User: The target is a TOBE domain-containing protein from Aggregatibacter actinomycetemcomitans.

Target sequence: MFNFIGLSNQLNVNLSAQGVTIDHCEGVFNIQPMPPAELLVQGKALLASRPSEIEFVNQGGIPGIVKRRSYLGEVIDYSVHIGDQELRVQKGRRDPLLNEGESCQIQFTKLHWYPAE

Starting antibody Fv, numbered sequentially along each chain: VH: QVQLVQSGAEVKKPGASVKVSCRASGYTYGNNKISWVRQAPGQGLEWMGWIGLITGHADYSQKLQGRVTMTTDTSTNTVYMELRTLQSDDTAVYYCARRIRWIDPDGNLRSSEVWGQGTTVTVSS VL: DVVMTQSPLSLPVTLGQPASISCRSSQSLLLSYGLNYLNWFQQGPGQSPRRLIYKGSDRTSGVPDRFSGSGSGTDFTLKISRVEAEDVGVYYCMQSLQKPLTFGGGTKVEIK

Predicted complex (target, then binder):
Amino acid sequence: MFNFIGLSNQLNVNLSAQGVTIDHCEGVFNIQPMPPAELLVQGKALLASRPSEIEFVNQGGIPGIVKRRSYLGEVIDYSVHIGDQELRVQKGRRDPLLNEGESCQIQFTKLHWYPAE
Amino acid sequence: QVQLVQSGAEVKKPGASVKVSCRASGYTYGNNKISWVRQAPGQGLEWMGWIGLITGHADYSQKLQGRVTMTTDTSTNTVYMELRTLQSDDTAVYYCARRIRWIDPDGNLRSSEVWGQGTTVTVSS
Amino acid sequence: DVVMTQSPLSLPVTLGQPASISCRSSQSLLLSYGLNYLNWFQQGPGQSPRRLIYKGSDRTSGVPDRFSGSGSGTDFTLKISRVEAEDVGVYYCMQSLQKPLTFGGGTKVEIK
Repeated sequence: MFNFIGLSNQLNVNLSAQGVTIDHCEGVFNIQPMPPAELLVQGKALLASRPSEIEFVNQGGIPGIVKRRSYLGEVIDYSVHIGDQELRVQKGRRDPLLNEGESCQIQFTKLHWYPAE
Repeated sequence: QVQLVQSGAEVKKPGASVKVSCRASGYTYGNNKISWVRQAPGQGLEWMGWIGLITGHADYSQKLQGRVTMTTDTSTNTVYMELRTLQSDDTAVYYCARRIRWIDPDGNLRSSEVWGQGTTVTVSS
Repeated sequence: DVVMTQSPLSLPVTLGQPASISCRSSQSLLLSYGLNYLNWFQQGPGQSPRRLIYKGSDRTSGVPDRFSGSGSGTDFTLKISRVEAEDVGVYYCMQSLQKPLTFGGGTKVEIK
């Protein structure tokens, strides 16, 4: 098993009144919790989430592609491409497996909003 | 834990090309960019561009557009910066750098930055 | 391109005393939401640069609190409250609002 202290996904997003969009990713997303009002004015934000705080869902998620699957001891570590960005998703061995090249959808079970850089 | 190790010094003639490598070790995933900055002798810093380590997408300063190409090799976790049609004013130390961000145990977003050691490129006739 | 102008070019300081470096940009670095896209870098003798400050006033992790950034729009200041021997080197401001990213000409801090 392999753990990185301080490891976190960082997803750059665009914000508007209609919701969240991601460059080179189709769709407008309703992501909860909503970003703070200050970030809506900026029109951009950074979404942070740990690999274990992401779920694969059948619908209503952010579309992505599984690019790599690796065993890291007790967990399965997925590299998921969302547009031109990469997120890591870690799931247990008892969770359903996804194959490399497979389309997927993700949702965050926990996330934090930060100002864009 | 993250380190950027660059290739060694180069001596080139005008008109030649140079390709500098920058190998990232430690944490390697996420959409993190590697920036390239150069510094001529006795002068300040000049931004050259950046490249995504995983995606390979590059963005160059307009001044260098057409002469610079940045690429990645994901199997070795290495980025390359190639500068073509070298002239004497391309003599400089070339640096790669990367921003690192993480969530600490208290939930705060933290930021750090790692620089390579620099690669001296000398262009002389 | 956004031109960044630093002053002074050379700043001899006494250990334990404050130091102040000025940076002026040819265009405002302030966006409508109050953030300034201004960074400060330090480069010690024979060393790679390091980023001290981003967004005008935020310190990079590990940077001592004796370094502070202030200012807004086109005028910015880096202050060192008590200069230590390790603070010698060249300091650069840099705007990160628009490409190409541009640096100031540098300020050499040395102990007198």

Advisor: Every structure and binding outcome here is a prediction, with no experimental measurement behind it.

User: The first candidate combines heavy R101H and L109V in CDR-H3 with light Y33F in CDR-L1. How does it compare?

Advisor: The starting design has no reliable placement on the target, so the old residues have no known partners. Predicted binding is weaker with these substitutions, and they are dropped. This candidate is also unplaced, so contacts cannot explain the decline.

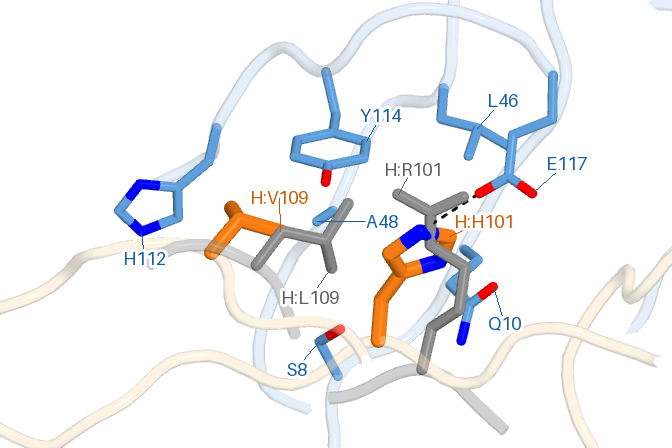
Heavy R101H and L109V with target Q10, L46 and Y114, showing old side chains in gray, new ones in orange and target residues in blue. Only one of the repeated predictions is pictured each time, with dashes for its possible hydrogen bonds; the text goes by what most predictions agree on, which may be fewer bonds.

User: What about light L35I in CDR-L1, where the leucine likewise has no assignable contact?

Advisor: It scores level with the start, which stays the best design so far. The isoleucine rests against target P115, but that contact brings no evident gain.

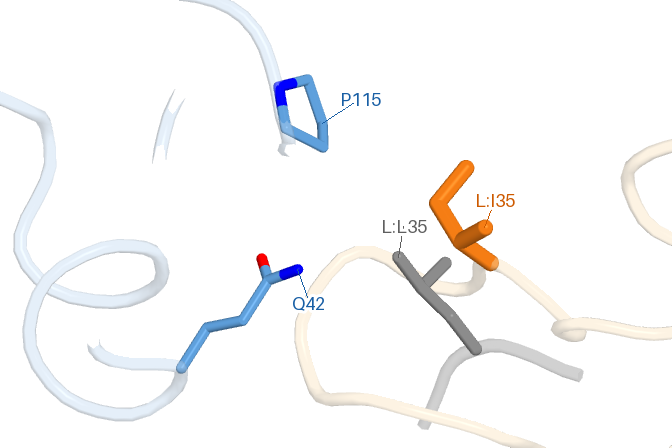
Light L35I with target Q42 and P115.

User: Heavy N32 in CDR-H1 has no established partner either. What does N32R do?

Advisor: Predicted affinity hardly moves, so asparagine stays. Adding a long, positive side chain leaves the binding position unresolved.

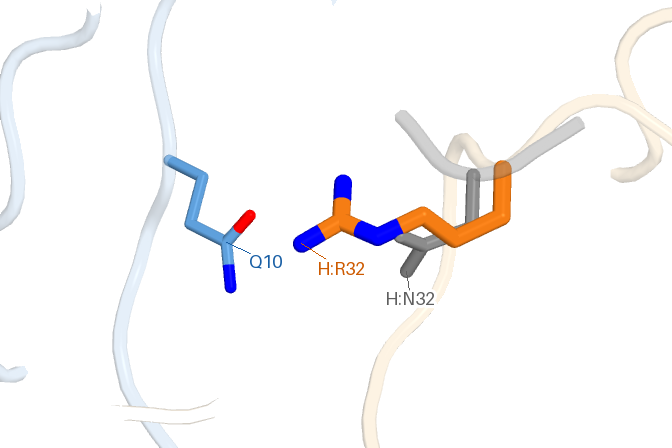
Heavy N32R with target Q10.

User: And N31L, at the equally unplaced heavy residue next door?

Advisor: This also scores about the same as the start and is set aside. The hydrophobic replacement yields no dependable model of the complex.

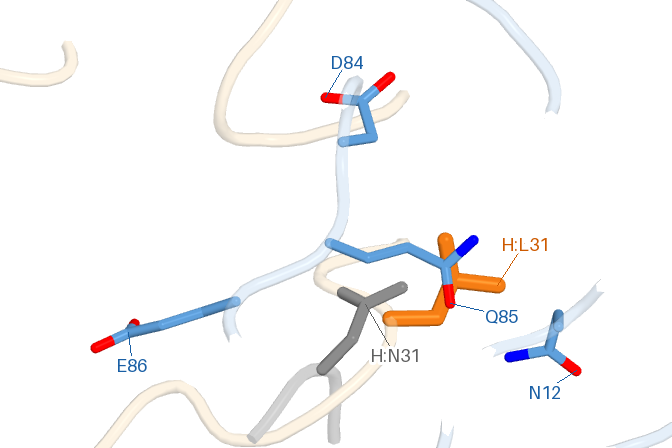
Heavy N31L with target N12, D84, Q85 and E86.

User: Suppose that same asparagine becomes serine, heavy N31S?

Advisor: Predicted binding is essentially unchanged, and the start is retained. The small serine only grazes target Q10, probably too little contact to matter.

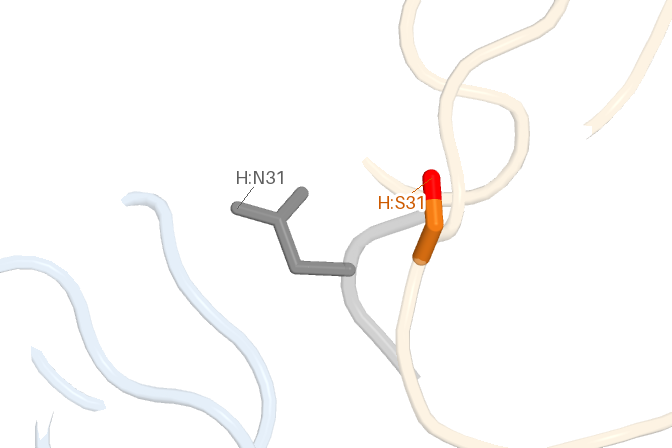
Heavy N31S, with the old binder laid onto the new pose and no target residue near enough to draw.

User: What happens with heavy W102V and G107E, at two CDR-H3 positions without known contacts?

Advisor: The pair is predicted to stabilize the complex, giving a new best design so far with a defined binding position. Heavy V102 brushes target Q10, while heavy E107 packs against target H112 and makes a backbone hydrogen bond with Y114. Removing the bulky tryptophan may let the loop settle, or the glutamate may anchor it, but their contributions cannot be separated.

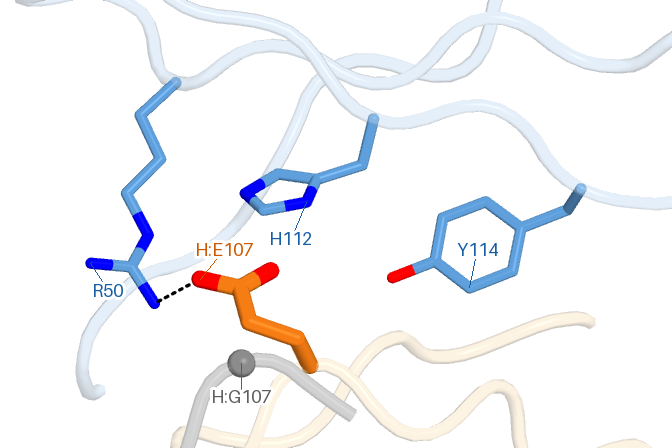
Heavy G107E with target R50, H112 and Y114.

User: From there, what about heavy Y27H and I103T with light Y33V? Heavy Y27 in CDR-H1 skims target L7, heavy I103 in CDR-H3 packs against S8, Q10 and Y114, and light Y33 lies against E38.

Advisor: Predicted affinity falls sharply, and all three are discarded. The antibody loses its defined placement. Threonine is smaller and more polar than isoleucine and may fill the space beside target Y114 poorly, though either tyrosine substitution could also be responsible.

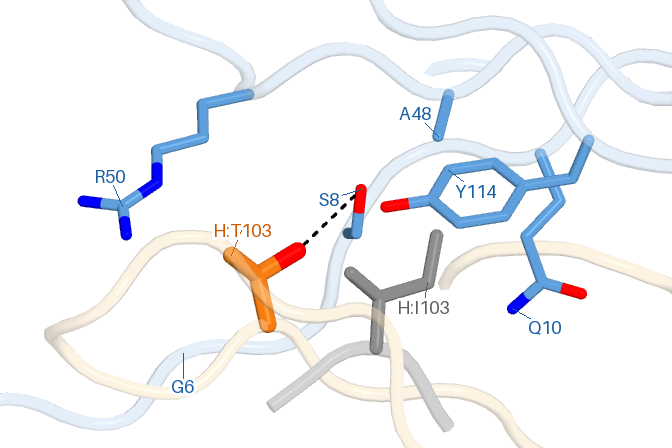
Heavy I103T with target S8, Q10 and Y114.

User: How about heavy N31Y with light Y33R? Heavy N31 now hydrogen bonds to the backbone of target Q10 and E86 and packs on Q85, while light Y33 meets E38.

Advisor: The candidate scores alongside the best design so far and is not adopted. Heavy Y31 only just reaches target N12, and light R33 holds no lasting contact. The contacts do not explain why losing those hydrogen bonds costs so little.

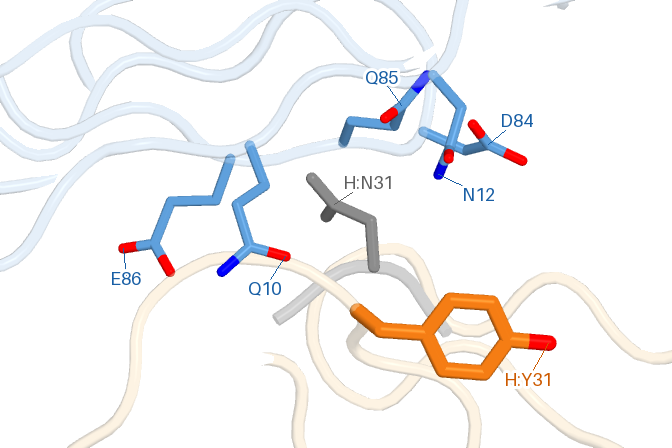
Heavy N31Y with target Q10, N12, Q85 and E86.

User: Consider heavy R101L and L109M with light Y37V. Heavy R101 hydrogen bonds to target Q10 and N12 and packs on L46, heavy L109 lies against L46 and Y114, and light Y37 in CDR-L1 grazes Q42 and A116.

Advisor: This one is predicted to bind more weakly, so none is kept. No trustworthy binding position remains. Leucine cannot supply arginine's side-chain hydrogen bonds, which is a plausible cause. However, both candidates that replace heavy R101 also replace L109 and a light tyrosine, so the blame is uncertain.

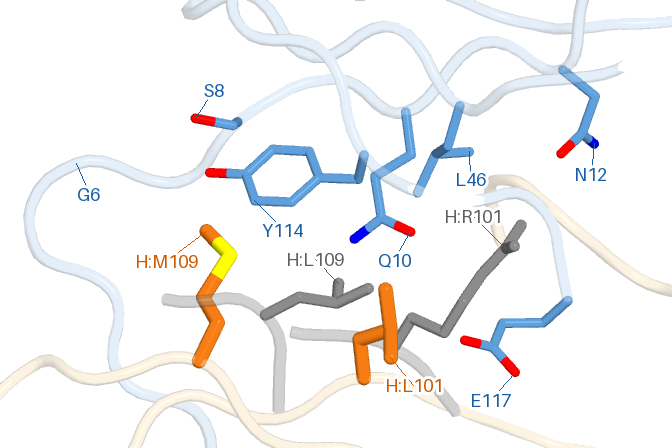
Heavy R101L and L109M, laid onto the earlier design's pose, with target Q10, N12, L46 and Y114.

User: Heavy T55 in CDR-H2 packs against target D84. What does T55K do?

Advisor: Predicted binding is stronger, and this becomes the best design so far. The lysine packs on target G83 and D84, with a backbone hydrogen bond to D84. Heavy I54 and H57 also gain backbone hydrogen bonds with D84, and I54 gains packing on Q85. A long, positive side chain plausibly suits this acidic loop, although no salt bridge appears and the benefit may come from seating CDR-H2 better.

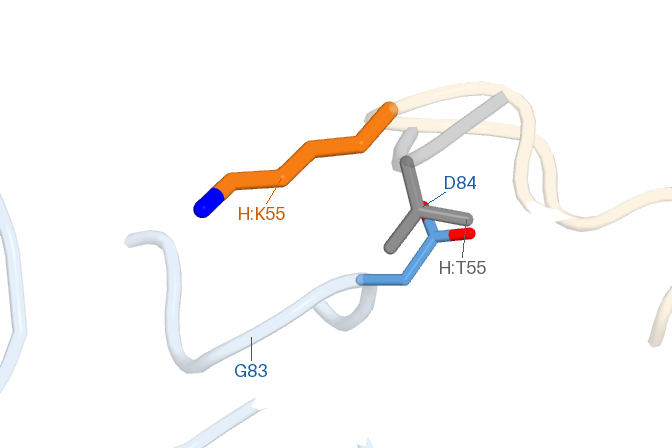
Heavy T55K with target G83 and D84, the old binder laid onto the new pose.

User: What of heavy N31H and I54Q with light Y33N? Heavy N31 still bonds to the backbone of target Q10 and E86, heavy I54 packs on H81, D84 and Q85, and light Y33 touches E38 and V41.

Advisor: They score far below the best design so far and are rejected. The complex no longer takes a reliable shape. Heavy N31 and light Y33 tolerate other replacements, which casts suspicion on swapping the hydrophobic I54 for a polar glutamine, but that substitution is not tested alone.

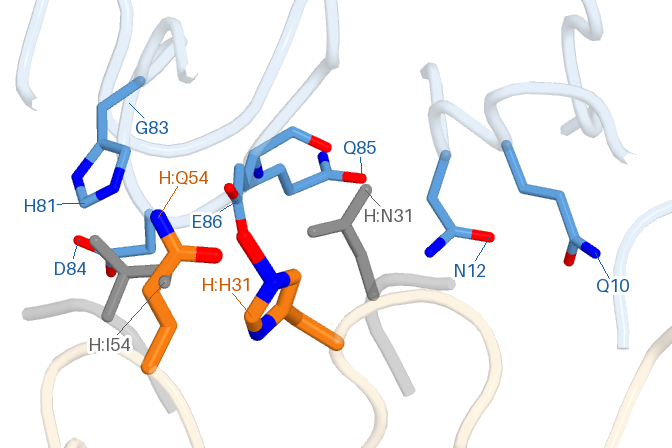
Heavy N31H and I54Q with target Q10, H81, D84, Q85 and E86.

User: Heavy Y27 has no persistent target contact at this stage. How does Y27V fare?

Advisor: It is predicted to destabilize the complex, so tyrosine stays. The valine lightly touches target M1 and F2. Heavy Y29 gains packing on target R88, and heavy I103 on S8, but heavy N31 loses its hold on E86 and heavy H57 its backbone hydrogen bond with D84. The aromatic ring may therefore help position the surrounding loops.

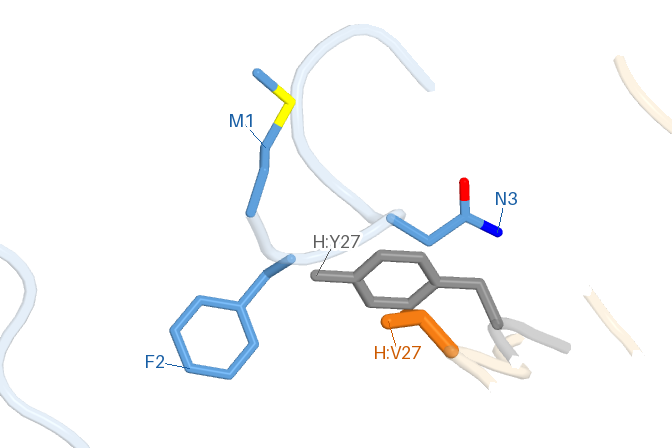
Heavy Y27V with target M1, F2 and N3.

User: And light Y33R by itself, replacing the ring that lies against target E38 and V41?

Advisor: There is no appreciable change in predicted affinity, and it is not carried forward. Despite the nearby glutamate, the arginine finds no regular partner, suggesting that this contact contributes little.

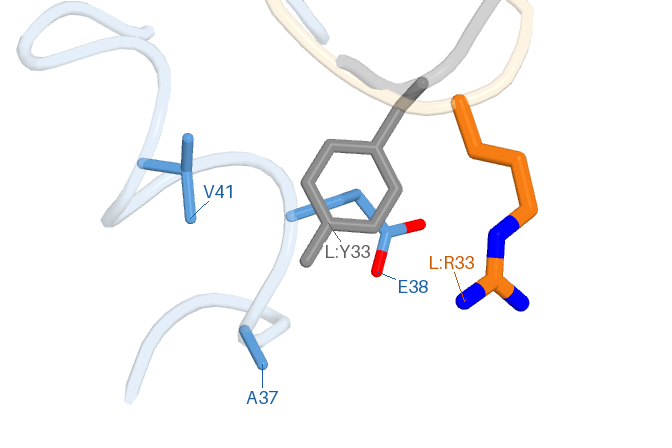
Light Y33R with target A37, E38 and V41.

User: What about heavy L53R in CDR-H2 with heavy P105E in CDR-H3? The leucine grazes target D84, and the proline grazes N3.

Advisor: Predicted affinity rises, and both enter the best design so far. Heavy R53 only brushes target D84 and E86, and heavy E105 has no consistent contact, while light K55 gains a hydrogen bond to the backbone of target A116. Charge complementarity or a freer CDR-H3 could help, but the sparse contacts leave the cause open.

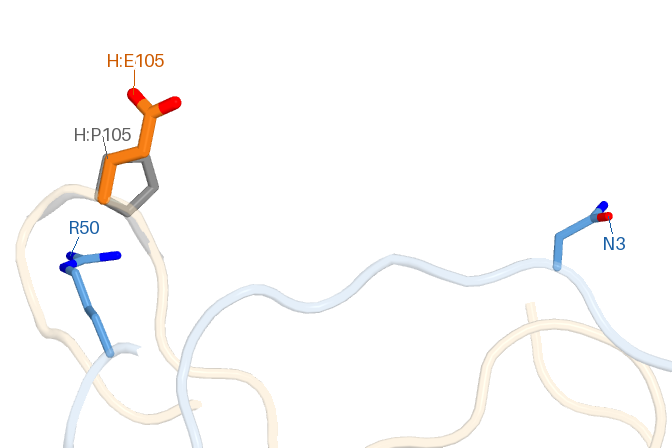
Heavy P105E with target N3 and R50.

User: Heavy T28 in CDR-H1 just reaches target I5. What does T28N do?

Advisor: It scores about even with the best design so far, so threonine remains. The asparagine keeps no contact of its own. Heavy Y27 gains packing on target F4 while heavy Y29 loses it on G6, and these shifts may cancel.

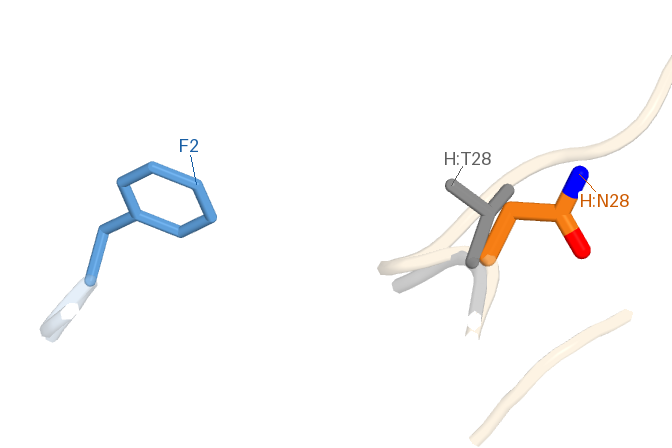
Heavy T28N with target F2.

User: Take heavy G26A in CDR-H1, heavy E113F in CDR-H3 and light Y54F in the framework. Neither heavy residue has a steady contact, and light Y54 packs on target E117.

Advisor: The candidate is predicted to bind more tightly, and all three are carried forward. Heavy A26 packs on target I5, heavy F113 has no steady partner, and light F54 still meets E117. Heavy Y27 now packs on target F4 and forms backbone-to-backbone hydrogen bonds with N3 and I5. Meanwhile, heavy H57 loses its hydrogen bonds with target D84, and heavy N31 its packing on E86. Alanine may steady CDR-H1 for this strand-like pairing, though no single substitution can be credited.

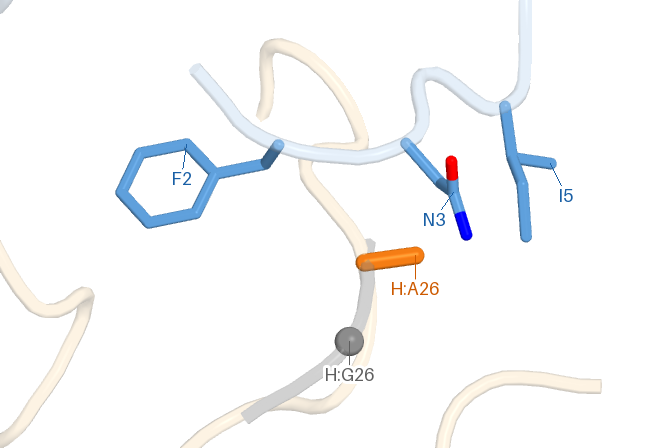
Heavy G26A with target F2, N3 and I5.

User: Heavy R99 in CDR-H3 packs against target E117 and forms a salt bridge with it. What about R99L?

Advisor: It scores above the best design so far and is kept. Leucine preserves the packing on E117 without the salt bridge. Heavy R101 trades its hydrogen bond with target N12 for one to the backbone of P115. Light R51 forms a salt bridge with target E117 in this model, so another positive charge may be unnecessary, and the smaller leucine may give heavy R101 room to shift.

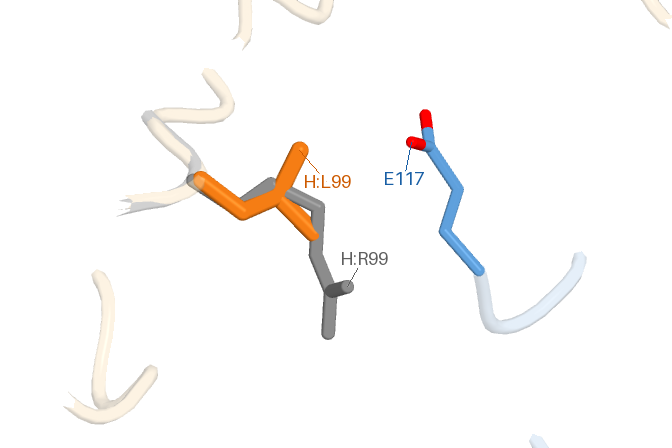
Heavy R99L with target E117.

User: Which design is best overall?

Advisor: The R99L candidate, whose predicted binding is far stronger than the start's, with a confidently modelled interface. It carries heavy G26A, L53R, T55K, R99L, W102V, P105E, G107E and E113F, plus light Y54F.

Its sequence is: VH: QVQLVQSGAEVKKPGASVKVSCRASAYTYGNNKISWVRQAPGQGLEWMGWIGRIKGHADYSQKLQGRVTMTTDTSTNTVYMELRTLQSDDTAVYYCARLIRVIDEDENLRSSFVWGQGTTVTVSS VL: DVVMTQSPLSLPVTLGQPASISCRSSQSLLLSYGLNYLNWFQQGPGQSPRRLIFKGSDRTSGVPDRFSGSGSGTDFTLKISRVEAEDVGVYYCMQSLQKPLTFGGGTKVEIK

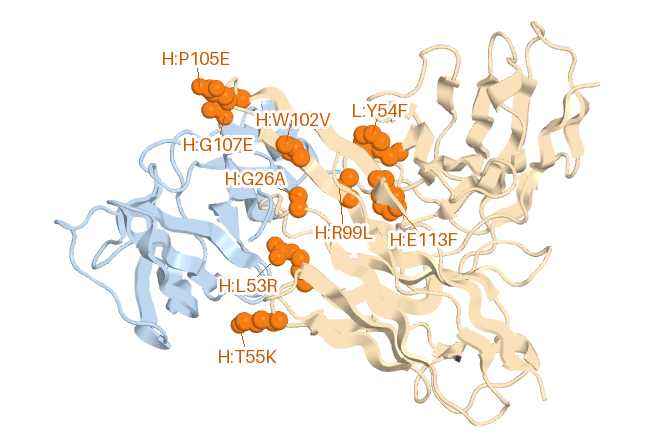
The whole final complex, with the target pale blue, the binder pale orange and side chains that differ from the start as orange spheres.

User: What does this target want from a binder?

Advisor: The predictions favor an interface carried mainly by the heavy chain. Along the target's N-terminal stretch, they favor small heavy A26 beside aromatic Y27 and Y29, combining packing around target F4 with backbone pairing. At target H81 to E86, they favor hydrophobic heavy I54, long, positive K55 and hydrogen-bonding H57.

In CDR-H3, the favored set is R101 for hydrogen bonds to target Q10 and P115, compact V102 against I5, hydrophobic I103 and L109 against Y114, and acidic E107, which ends up in a salt bridge with R50. Around target E117, heavy L99 is preferred to arginine, with light F54 adding packing and light R51 the countercharge.

The predictions argue against shrinking heavy Y27 to valine. Less certainly, since these substitutions come in groups, they discourage polar residues at heavy I54 and I103 and replacing heavy R101 or L109. An opposite charge nearby is not enough by itself, as light Y33R shows.